Engineer: What is the target, and where does the antibody sit on it?

Analyst: It is the toxin component of a bacterial toxin-antitoxin system, a class in which a partner antitoxin holds the toxin in check. The site centers on a strand, target Ile34 to Arg39, flanked by a second strand (Glu43 to Leu47), a helical stretch (Glu79 to Ile83) and loop residues such as Asp42, Asn65 and Asp66. It mixes greasy patches with both charges.

Engineer: These are the sequences I start from. The binder is an antibody Fv, numbered sequentially along each chain, with H: for heavy and L: for light.

Target: MEFEFDSNKSAINKTKHGIDFIEAQKLWTDVNRIEISARTEDEARFLVIAKIADKHWSGVITYRNDKIRIISVRRSRNEEVKIYES

Starting VH and VL: VH: QVQLVQSGGEVKKPGASVKVSCKASGYRIRIHEMSWVRQAPGQGLEWMGWIHPFFGEIKYAQKVQGRVSMTIDTHTSTANMELRSLRSDDTAVYYCAKAEAFRVGGGAYITIGVWGQGTTVTVSS VL: DVVMTQSPLSLPVTLGQPASISCRSSQSLVDSQGNNALSWFQQRPGQSPRRLIYKASNRSSGVPDRFSGSGSGTDFTLKISRVEAEDVGVYYCMQNLRARYTFGGGTKVEIK

Co-folded model of the target and the binder:
């Protein structure tokens, strides 16, 4: 499993949401993670809902060149937690 | 395994409404797009619309815009399609079909995957 | 909406012979990733459709290798290398590039 991301966006994400895209890779260690596909104008994207140490996180990703491209990560919203726990 | 089981056939008069149900199993209905497709007797497939229940996004075909409503009941894992103000040319088999996402060739791709068995709706005076 | 045009409308074939079905779109189906947003479906008599091909050329799981898809942009082809009795039915192409999906008119394959 290989990842890619913009290092500047990763640093901004850490400041804004308390997690960078290196730490966010731990979302893929959660075997119970949920992927929800979404339509966009230019490519398919996924919302990944998973836990790290009992906290729920939601990441926006796409797949490029057989890699997971992390676009943003934030704490999960209540509806996203409900999907994960249901 | 993913299965879509639809409600039974119906006979309706012009001007009435019909609701076709599609019960999903083998996946969480809320996290995938569901399309509805119909087929008039002896005719081809006609896409009617899709709904993505998680994002709340809906797109209808122009021909049925204003007469159709698509909903998802997550408690019963059931997709519903209602077609109002029925006309004789709405006589068709109505299918639900689940989206499938693929991660091939370095990207993601979404298209229709599994289909229900179809529900015959006959509109006659 | 994108118009999908199939030819021929009817295709009688002899068992064991090849069959070829054409699908043309009114605009390019290449997405931002370079993928062709074109699927092929088979509908056997009395059955629901099933997907044979996605992304113009990728076979769905469980589809025999006698089925192949090709083409790019606006011109696409479904080929059956050697037609079998179970291949009787109607074949549809579908574009899924735009939000409103559209199907081709269908091609009926019959054994003569």

Analyst: Every structure and every binding effect discussed here is a computed estimate, and none has been tested by experiment.

Engineer: The first mutant pairs H:Ile31 to Pro with H:Gly107 to Ala. Ile31, in CDR-H1, rests against target Ile36; Gly107, in CDR-H3, only grazes target Tyr63. What happens?

Analyst: The swaps are predicted to be deleterious together, so the parent stays. The model no longer places either residue reliably. Proline's rigid ring may not suit this loop, but the pair doesn't say which swap costs more.

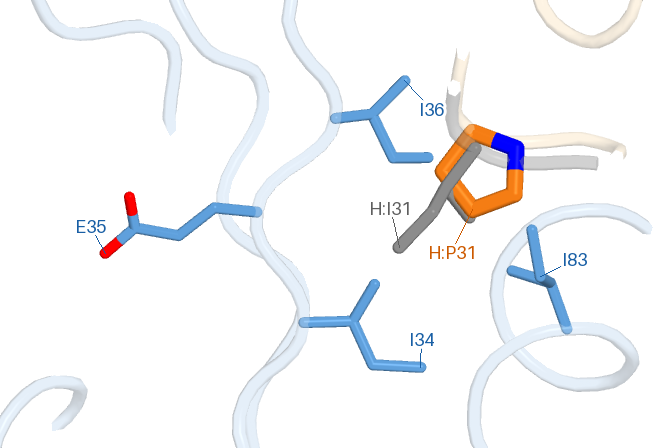
Close-up of H:Ile31 to Pro, old side chain gray, new one orange, with target Ile34, Glu35, Ile36 and Ile83 in blue. Throughout, dashed lines are the polar contacts of just the one model drawn; the text goes by what most predictions agree on, which may be fewer bonds.

Engineer: Next, H:Gly107 to Glu with L:Ser32 to Gly. Ser32, in CDR-L1, has slight contact with target Asp42 and Glu43, and Gly107 still just grazes Tyr63.

Analyst: The predicted effect is neutral, and the parent is kept. Glu107 makes only light contact with target Tyr63, Arg64 and Asn65, while Gly32 gains a backbone-to-backbone hydrogen bond with Asp42. Glutamate near Arg64 is plausible by charge, but the contact is probably too slight to matter.

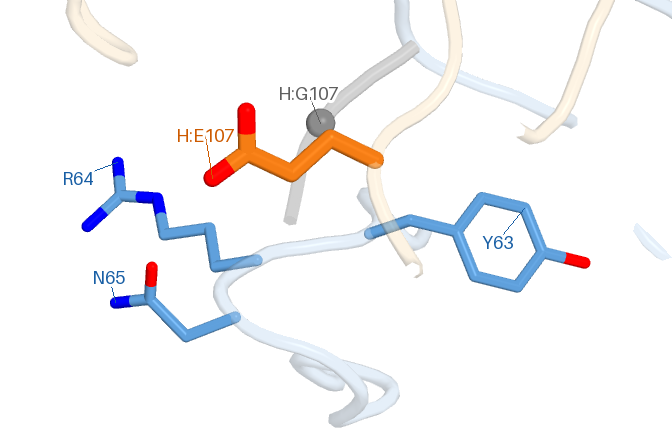
Close-up of H:Gly107 to Glu, with target Tyr63, Arg64 and Asn65.

Engineer: Now a single swap, H:His52 to Tyr in CDR-H2. The histidine side chain hydrogen-bonds to the backbone of target Ser37.

Analyst: The modelled interaction gets weaker, and His52 stays. No dependable placement emerges for the tyrosine. It is bulkier than histidine, so it may simply not fit; here the effect belongs to one swap alone.

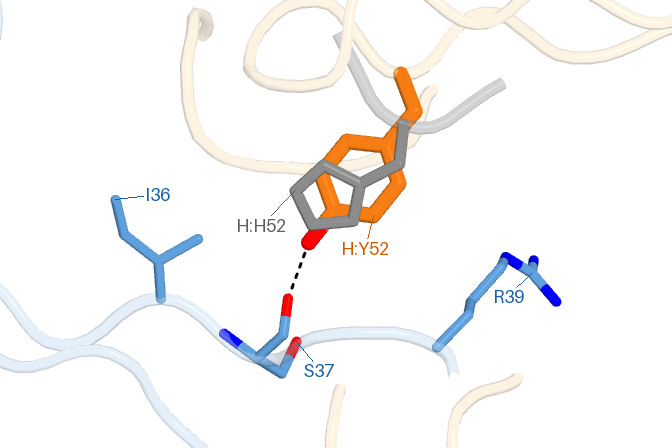
Close-up of H:His52 to Tyr, with target Ile36, Ser37 and Arg39.

Engineer: What about H:Gly106 to Asn with L:Ser32 to Ala? Gly106, in CDR-H3, pairs backbone to backbone with target Arg64 and Asn65; Ser32 has that slight contact with Asp42 and Glu43.

Analyst: This mutant scores below the parent in the predictions and is dropped. Neither new residue has a trustworthy position. Any side chain at 106 adds bulk where glycine has none, which may disturb the backbone pairing, though the two swaps aren't separated.

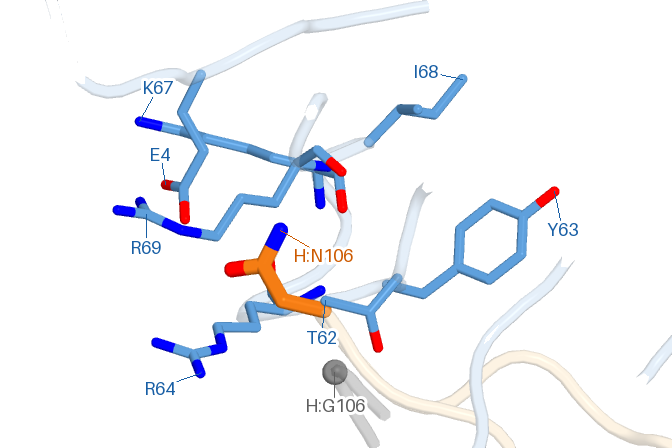
Close-up of H:Gly106 to Asn, laid onto the earlier design's pose, with target Glu4, Thr62, Tyr63, Arg64, Lys67, Ile68 and Arg69.

Engineer: And H:Gly106 to Leu with L:Tyr101 to Asn? Tyr101, in CDR-L3, stacks against target Arg39 and hydrogen-bonds to it.

Analyst: Again the predicted effect is negative, and the parent stands. Both replacements lack a settled pose. Leucine brings bulk at 106 and asparagine removes an aromatic ring at 101; either could contribute.

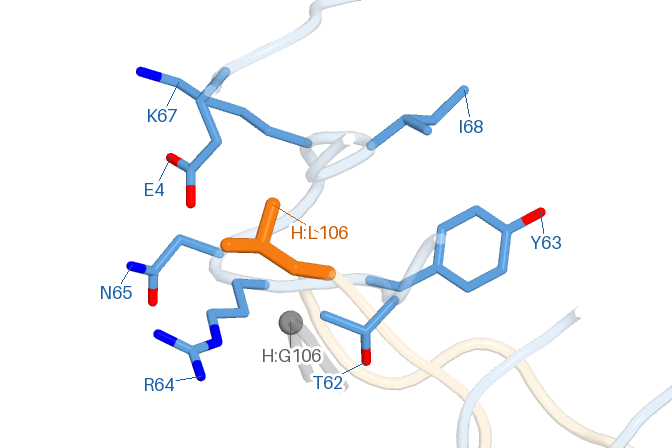
Close-up of H:Gly106 to Leu, laid onto the earlier design's pose, with target Glu4, Thr62, Tyr63, Arg64, Asn65, Lys67 and Ile68.

Engineer: Suppose Tyr101 keeps its ring: L:Tyr101 to Phe, with L:Ser32 to Ala. The old contacts are the ones you just described, to Arg39 and, lightly, to Asp42 and Glu43.

Analyst: That comes out predicted neutral, so nothing is carried forward. Phe101 still lies against Arg39 but loses the hydrogen bond, and Ala32 has no lasting contact. The retained ring may account for much of what Tyr101 offers.

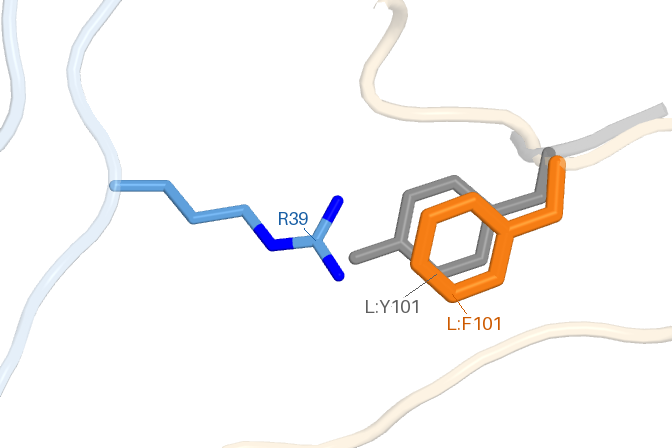
Close-up of L:Tyr101 to Phe, with target Arg39.

Engineer: Then H:Phe55 to Ser with H:Gly106 to Asp. Phe55, in CDR-H2, covers target Ala38, and Gly106 has its backbone pairing.

Analyst: Predicted to be deleterious; the parent is unchanged. Neither residue is placed with confidence. Serine is smaller and more polar than phenylalanine, so greasy cover over Ala38 is probably lost, but Asp106 may share the blame.

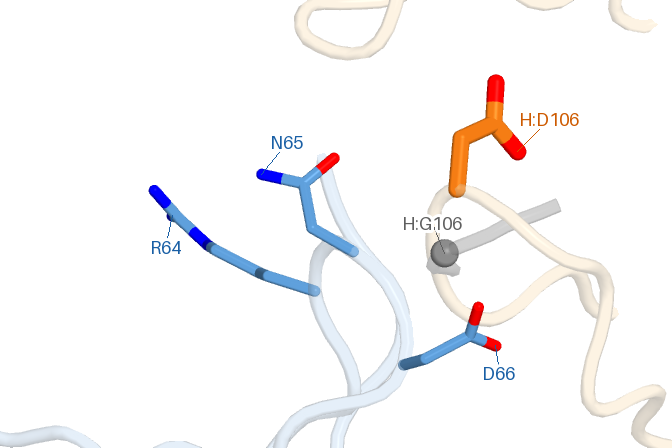
Close-up of H:Gly106 to Asp, with target Arg64, Asn65 and Asp66.

Engineer: Back to CDR-H1 with H:Ile31 to Leu, plus L:Ala99 to Ser in CDR-L3. Ile31 sits on target Ile36; Ala99 has no steady contact.

Analyst: The modelled interaction gets much stronger, and both swaps enter the new parent. Leu31 reaches target Ile83 as well as Ile36, while Ser99 still lacks a steady contact. A flexible greasy side chain plausibly suits these two isoleucines, though the pair isn't split.

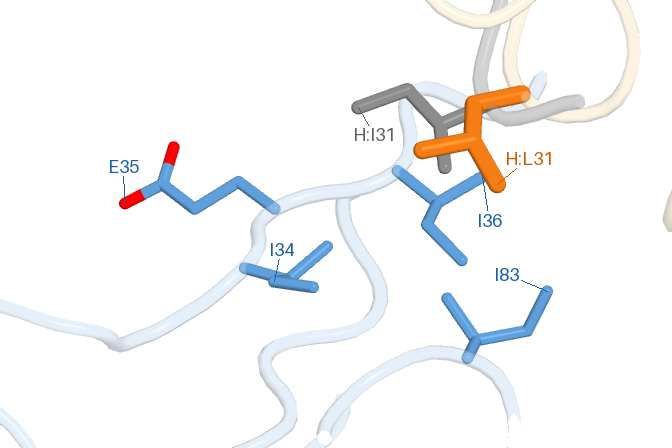
Close-up of H:Ile31 to Leu, with target Ile34, Glu35, Ile36 and Ile83.

Engineer: From that parent, L:Asn96 to Gln alone, in CDR-L3. The asparagine's backbone hydrogen-bonds to target Arg39.

Analyst: It scores above the parent in the predictions, so Gln96 is kept. Yet Gln96 itself only skims target Arg39 and Asp42. Elsewhere H:Gly106 gains backbone pairing with Asp66, while H:Arg103 loses its salt bridge with Glu35. The contacts don't clearly explain the gain.

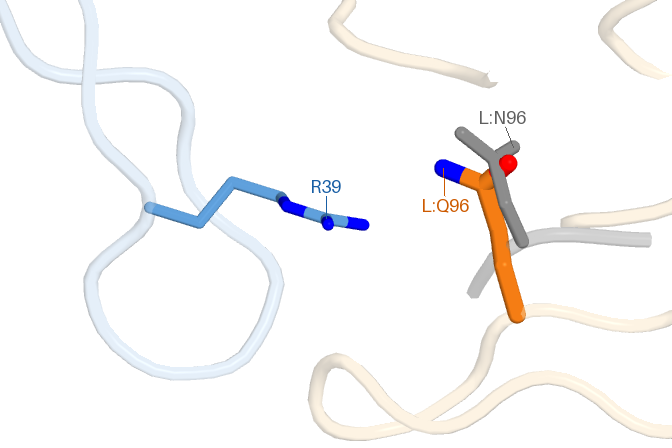
Close-up of L:Asn96 to Gln, with target Arg39.

Engineer: Now H:Leu31 to Phe with H:Gly107 to Phe. Leu31 touches Ile36 and Ile83; Gly107 grazes Tyr63 and Arg64.

Analyst: The predicted effect is strongly negative, and Leu31 and Gly107 remain. The model finds no convincing position for either phenylalanine. Two large rings may be too bulky here, but their shares can't be told apart.

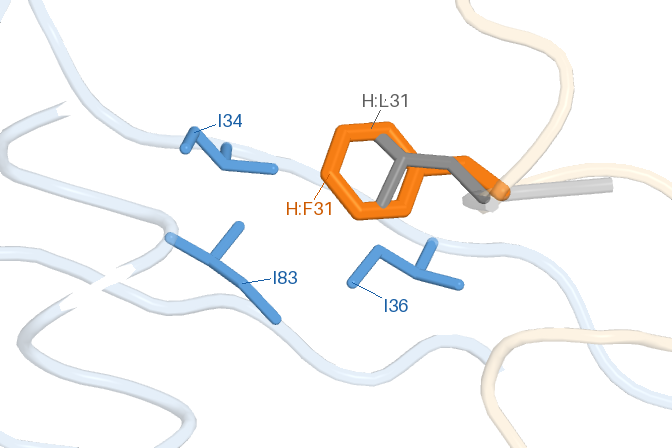
Close-up of H:Leu31 to Phe, with target Ile34, Ile36 and Ile83.

Engineer: Next, H:Phe55 to His with H:Ala108 to Leu. Phe55 now covers target Ile36, Ala38 and Leu47; Ala108, in CDR-H3, sits on Phe46 and Tyr63.

Analyst: The modelled interaction gets weaker, and the parent holds. His55 hydrogen-bonds to the backbone of Ser37 but keeps only Ala38 beneath it. Leu108 touches Ala44, Arg45 and Phe46 and leaves Tyr63. Histidine is more polar than phenylalanine, a likely drawback on this greasy patch.

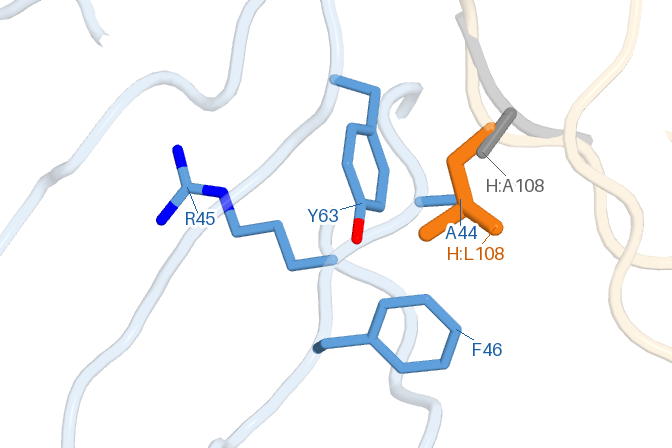
Close-up of H:Ala108 to Leu, with target Ala44, Arg45, Phe46 and Tyr63.

Engineer: Consider H:Phe54 to Tyr with H:Ala101 to Pro. Phe54, in CDR-H2, lies against target Ile36, Leu47, Glu80 and Ile83; Ala101, in CDR-H3, against Phe46.

Analyst: These are predicted to be beneficial as a pair, and both are carried forward. Tyr54 keeps the old contacts, adds Glu79, and hydrogen-bonds to Glu79 and Glu80. Pro101 touches Ser37 as well as Phe46. Tyrosine's added polar group probably suits the two acids, with proline's share unknown.

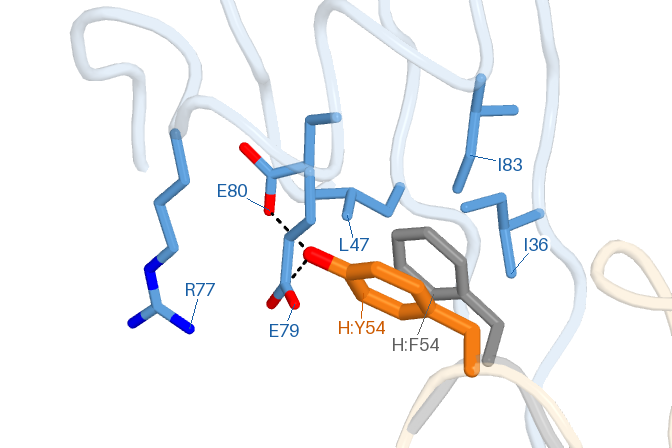
Close-up of H:Phe54 to Tyr, with target Ile36, Leu47, Arg77, Glu79, Glu80 and Ile83.

Engineer: Then H:Arg30 to Ile with H:Glu57 to Lys. Arg30, in CDR-H1, leans on target Ile83; Glu57, in CDR-H2, has no steady contact.

Analyst: The predicted effect is positive, and both swaps join the parent. Ile30 still sits on Ile83, now joined by H:Arg28, and Lys57 has no lasting contact. Greasy against greasy is a reasonable explanation at 30, though Lys57 came along too.

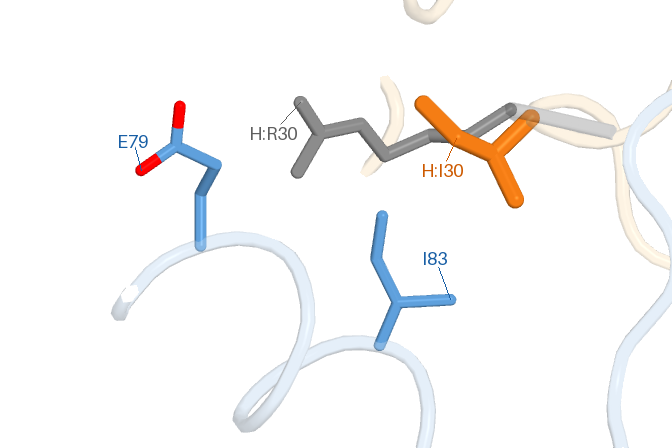
Close-up of H:Arg30 to Ile, with target Glu79 and Ile83.

Engineer: What of H:Glu33 to Tyr with L:Ser99 to Ala? Glu33, in CDR-H1, forms a salt bridge with target Arg39; Ser99 grazes Arg39 and Glu41.

Analyst: This mutant falls far below the parent in the predictions and is rejected. Tyr33 gains contact with Ala38 and Thr40 and a hydrogen bond to the backbone of Ala38, while Ala99 just skims Glu41. Losing the negative charge opposite Arg39 is the likeliest cost.

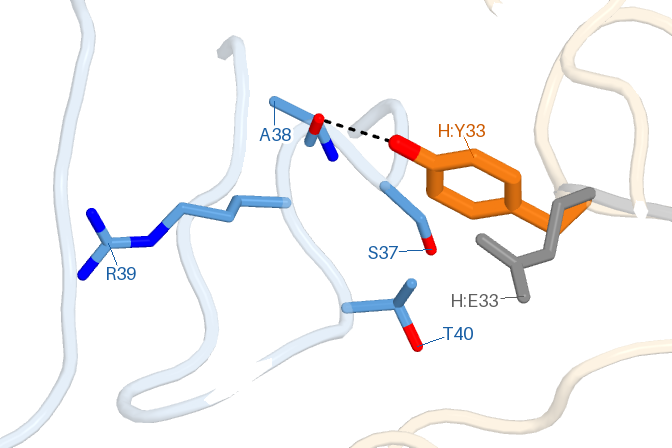
Close-up of H:Glu33 to Tyr, with target Ser37, Ala38, Arg39 and Thr40.

Engineer: And H:Ile30 to Asn with L:Gln33 to Asp? Ile30 sits on Ile83. Gln33, in CDR-L1, touches Asp42 and Glu43 and hydrogen-bonds to the backbone of Asp42.

Analyst: Predicted to be deleterious, so the parent keeps Ile30 and Gln33. Asn30 still touches Ile83, but Asp33 loses the hydrogen bond and puts like charge near Glu43. That repulsion is a plausible cause, with Asn30's polarity a possible second.

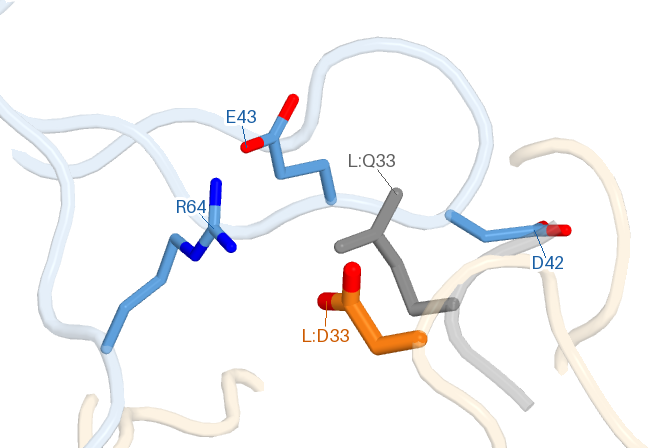
Close-up of L:Gln33 to Asp, with target Asp42, Glu43 and Arg64.

Engineer: Which design stands as the overall best?

Analyst: The parent that went into that comparison, predicted to be far better than the start. It carries H:Arg30 to Ile, H:Ile31 to Leu, H:Phe54 to Tyr, H:Glu57 to Lys, H:Ala101 to Pro, L:Asn96 to Gln and L:Ala99 to Ser.

Final VH and VL: VH: QVQLVQSGGEVKKPGASVKVSCKASGYRIILHEMSWVRQAPGQGLEWMGWIHPYFGKIKYAQKVQGRVSMTIDTHTSTANMELRSLRSDDTAVYYCAKAEPFRVGGGAYITIGVWGQGTTVTVSS VL: DVVMTQSPLSLPVTLGQPASISCRSSQSLVDSQGNNALSWFQQRPGQSPRRLIYKASNRSSGVPDRFSGSGSGTDFTLKISRVEAEDVGVYYCMQQLRSRYTFGGGTKVEIK

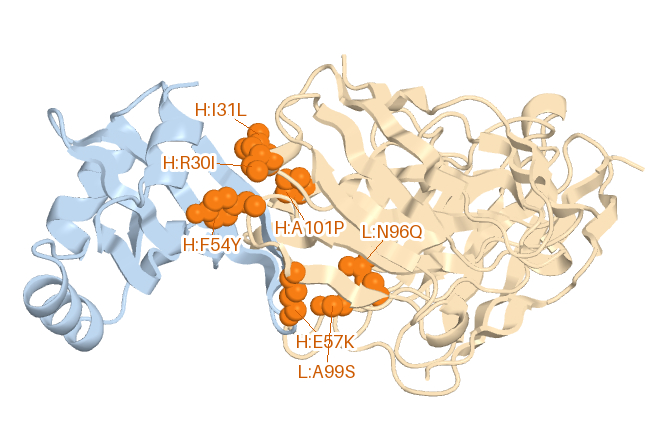
The whole final complex, target pale blue and binder pale orange, with side chains that differ from the start as orange spheres.

Engineer: So what does this target want from a binder?

Analyst: Near target Ile36 and Ile83, the predictions favor aliphatic side chains at H:30 and H:31, with leucine at 31 rather than proline or phenylalanine. At H:54 they favor tyrosine, which combines greasy contact with hydrogen bonding to the helix acids. H:Phe55 looks best left aromatic and greasy, since serine and histidine both came in losing pairs.

Around target Arg39, they favor a negative charge at H:33 and an aromatic ring at L:101. H:His52 should stay; its replacement by tyrosine was tested alone. L:Gln96 also helped alone, for reasons the contacts leave open.

In CDR-H3, keep H:Gly106: asparagine, leucine and aspartate all came in losing pairs, though never alone. Large rings at H:107 look risky too. Near target Asp42 and Glu43, prefer a neutral polar side chain at L:33 and avoid adding acid. Most of these lessons rest on paired swaps, so single-swap tests would sharpen them.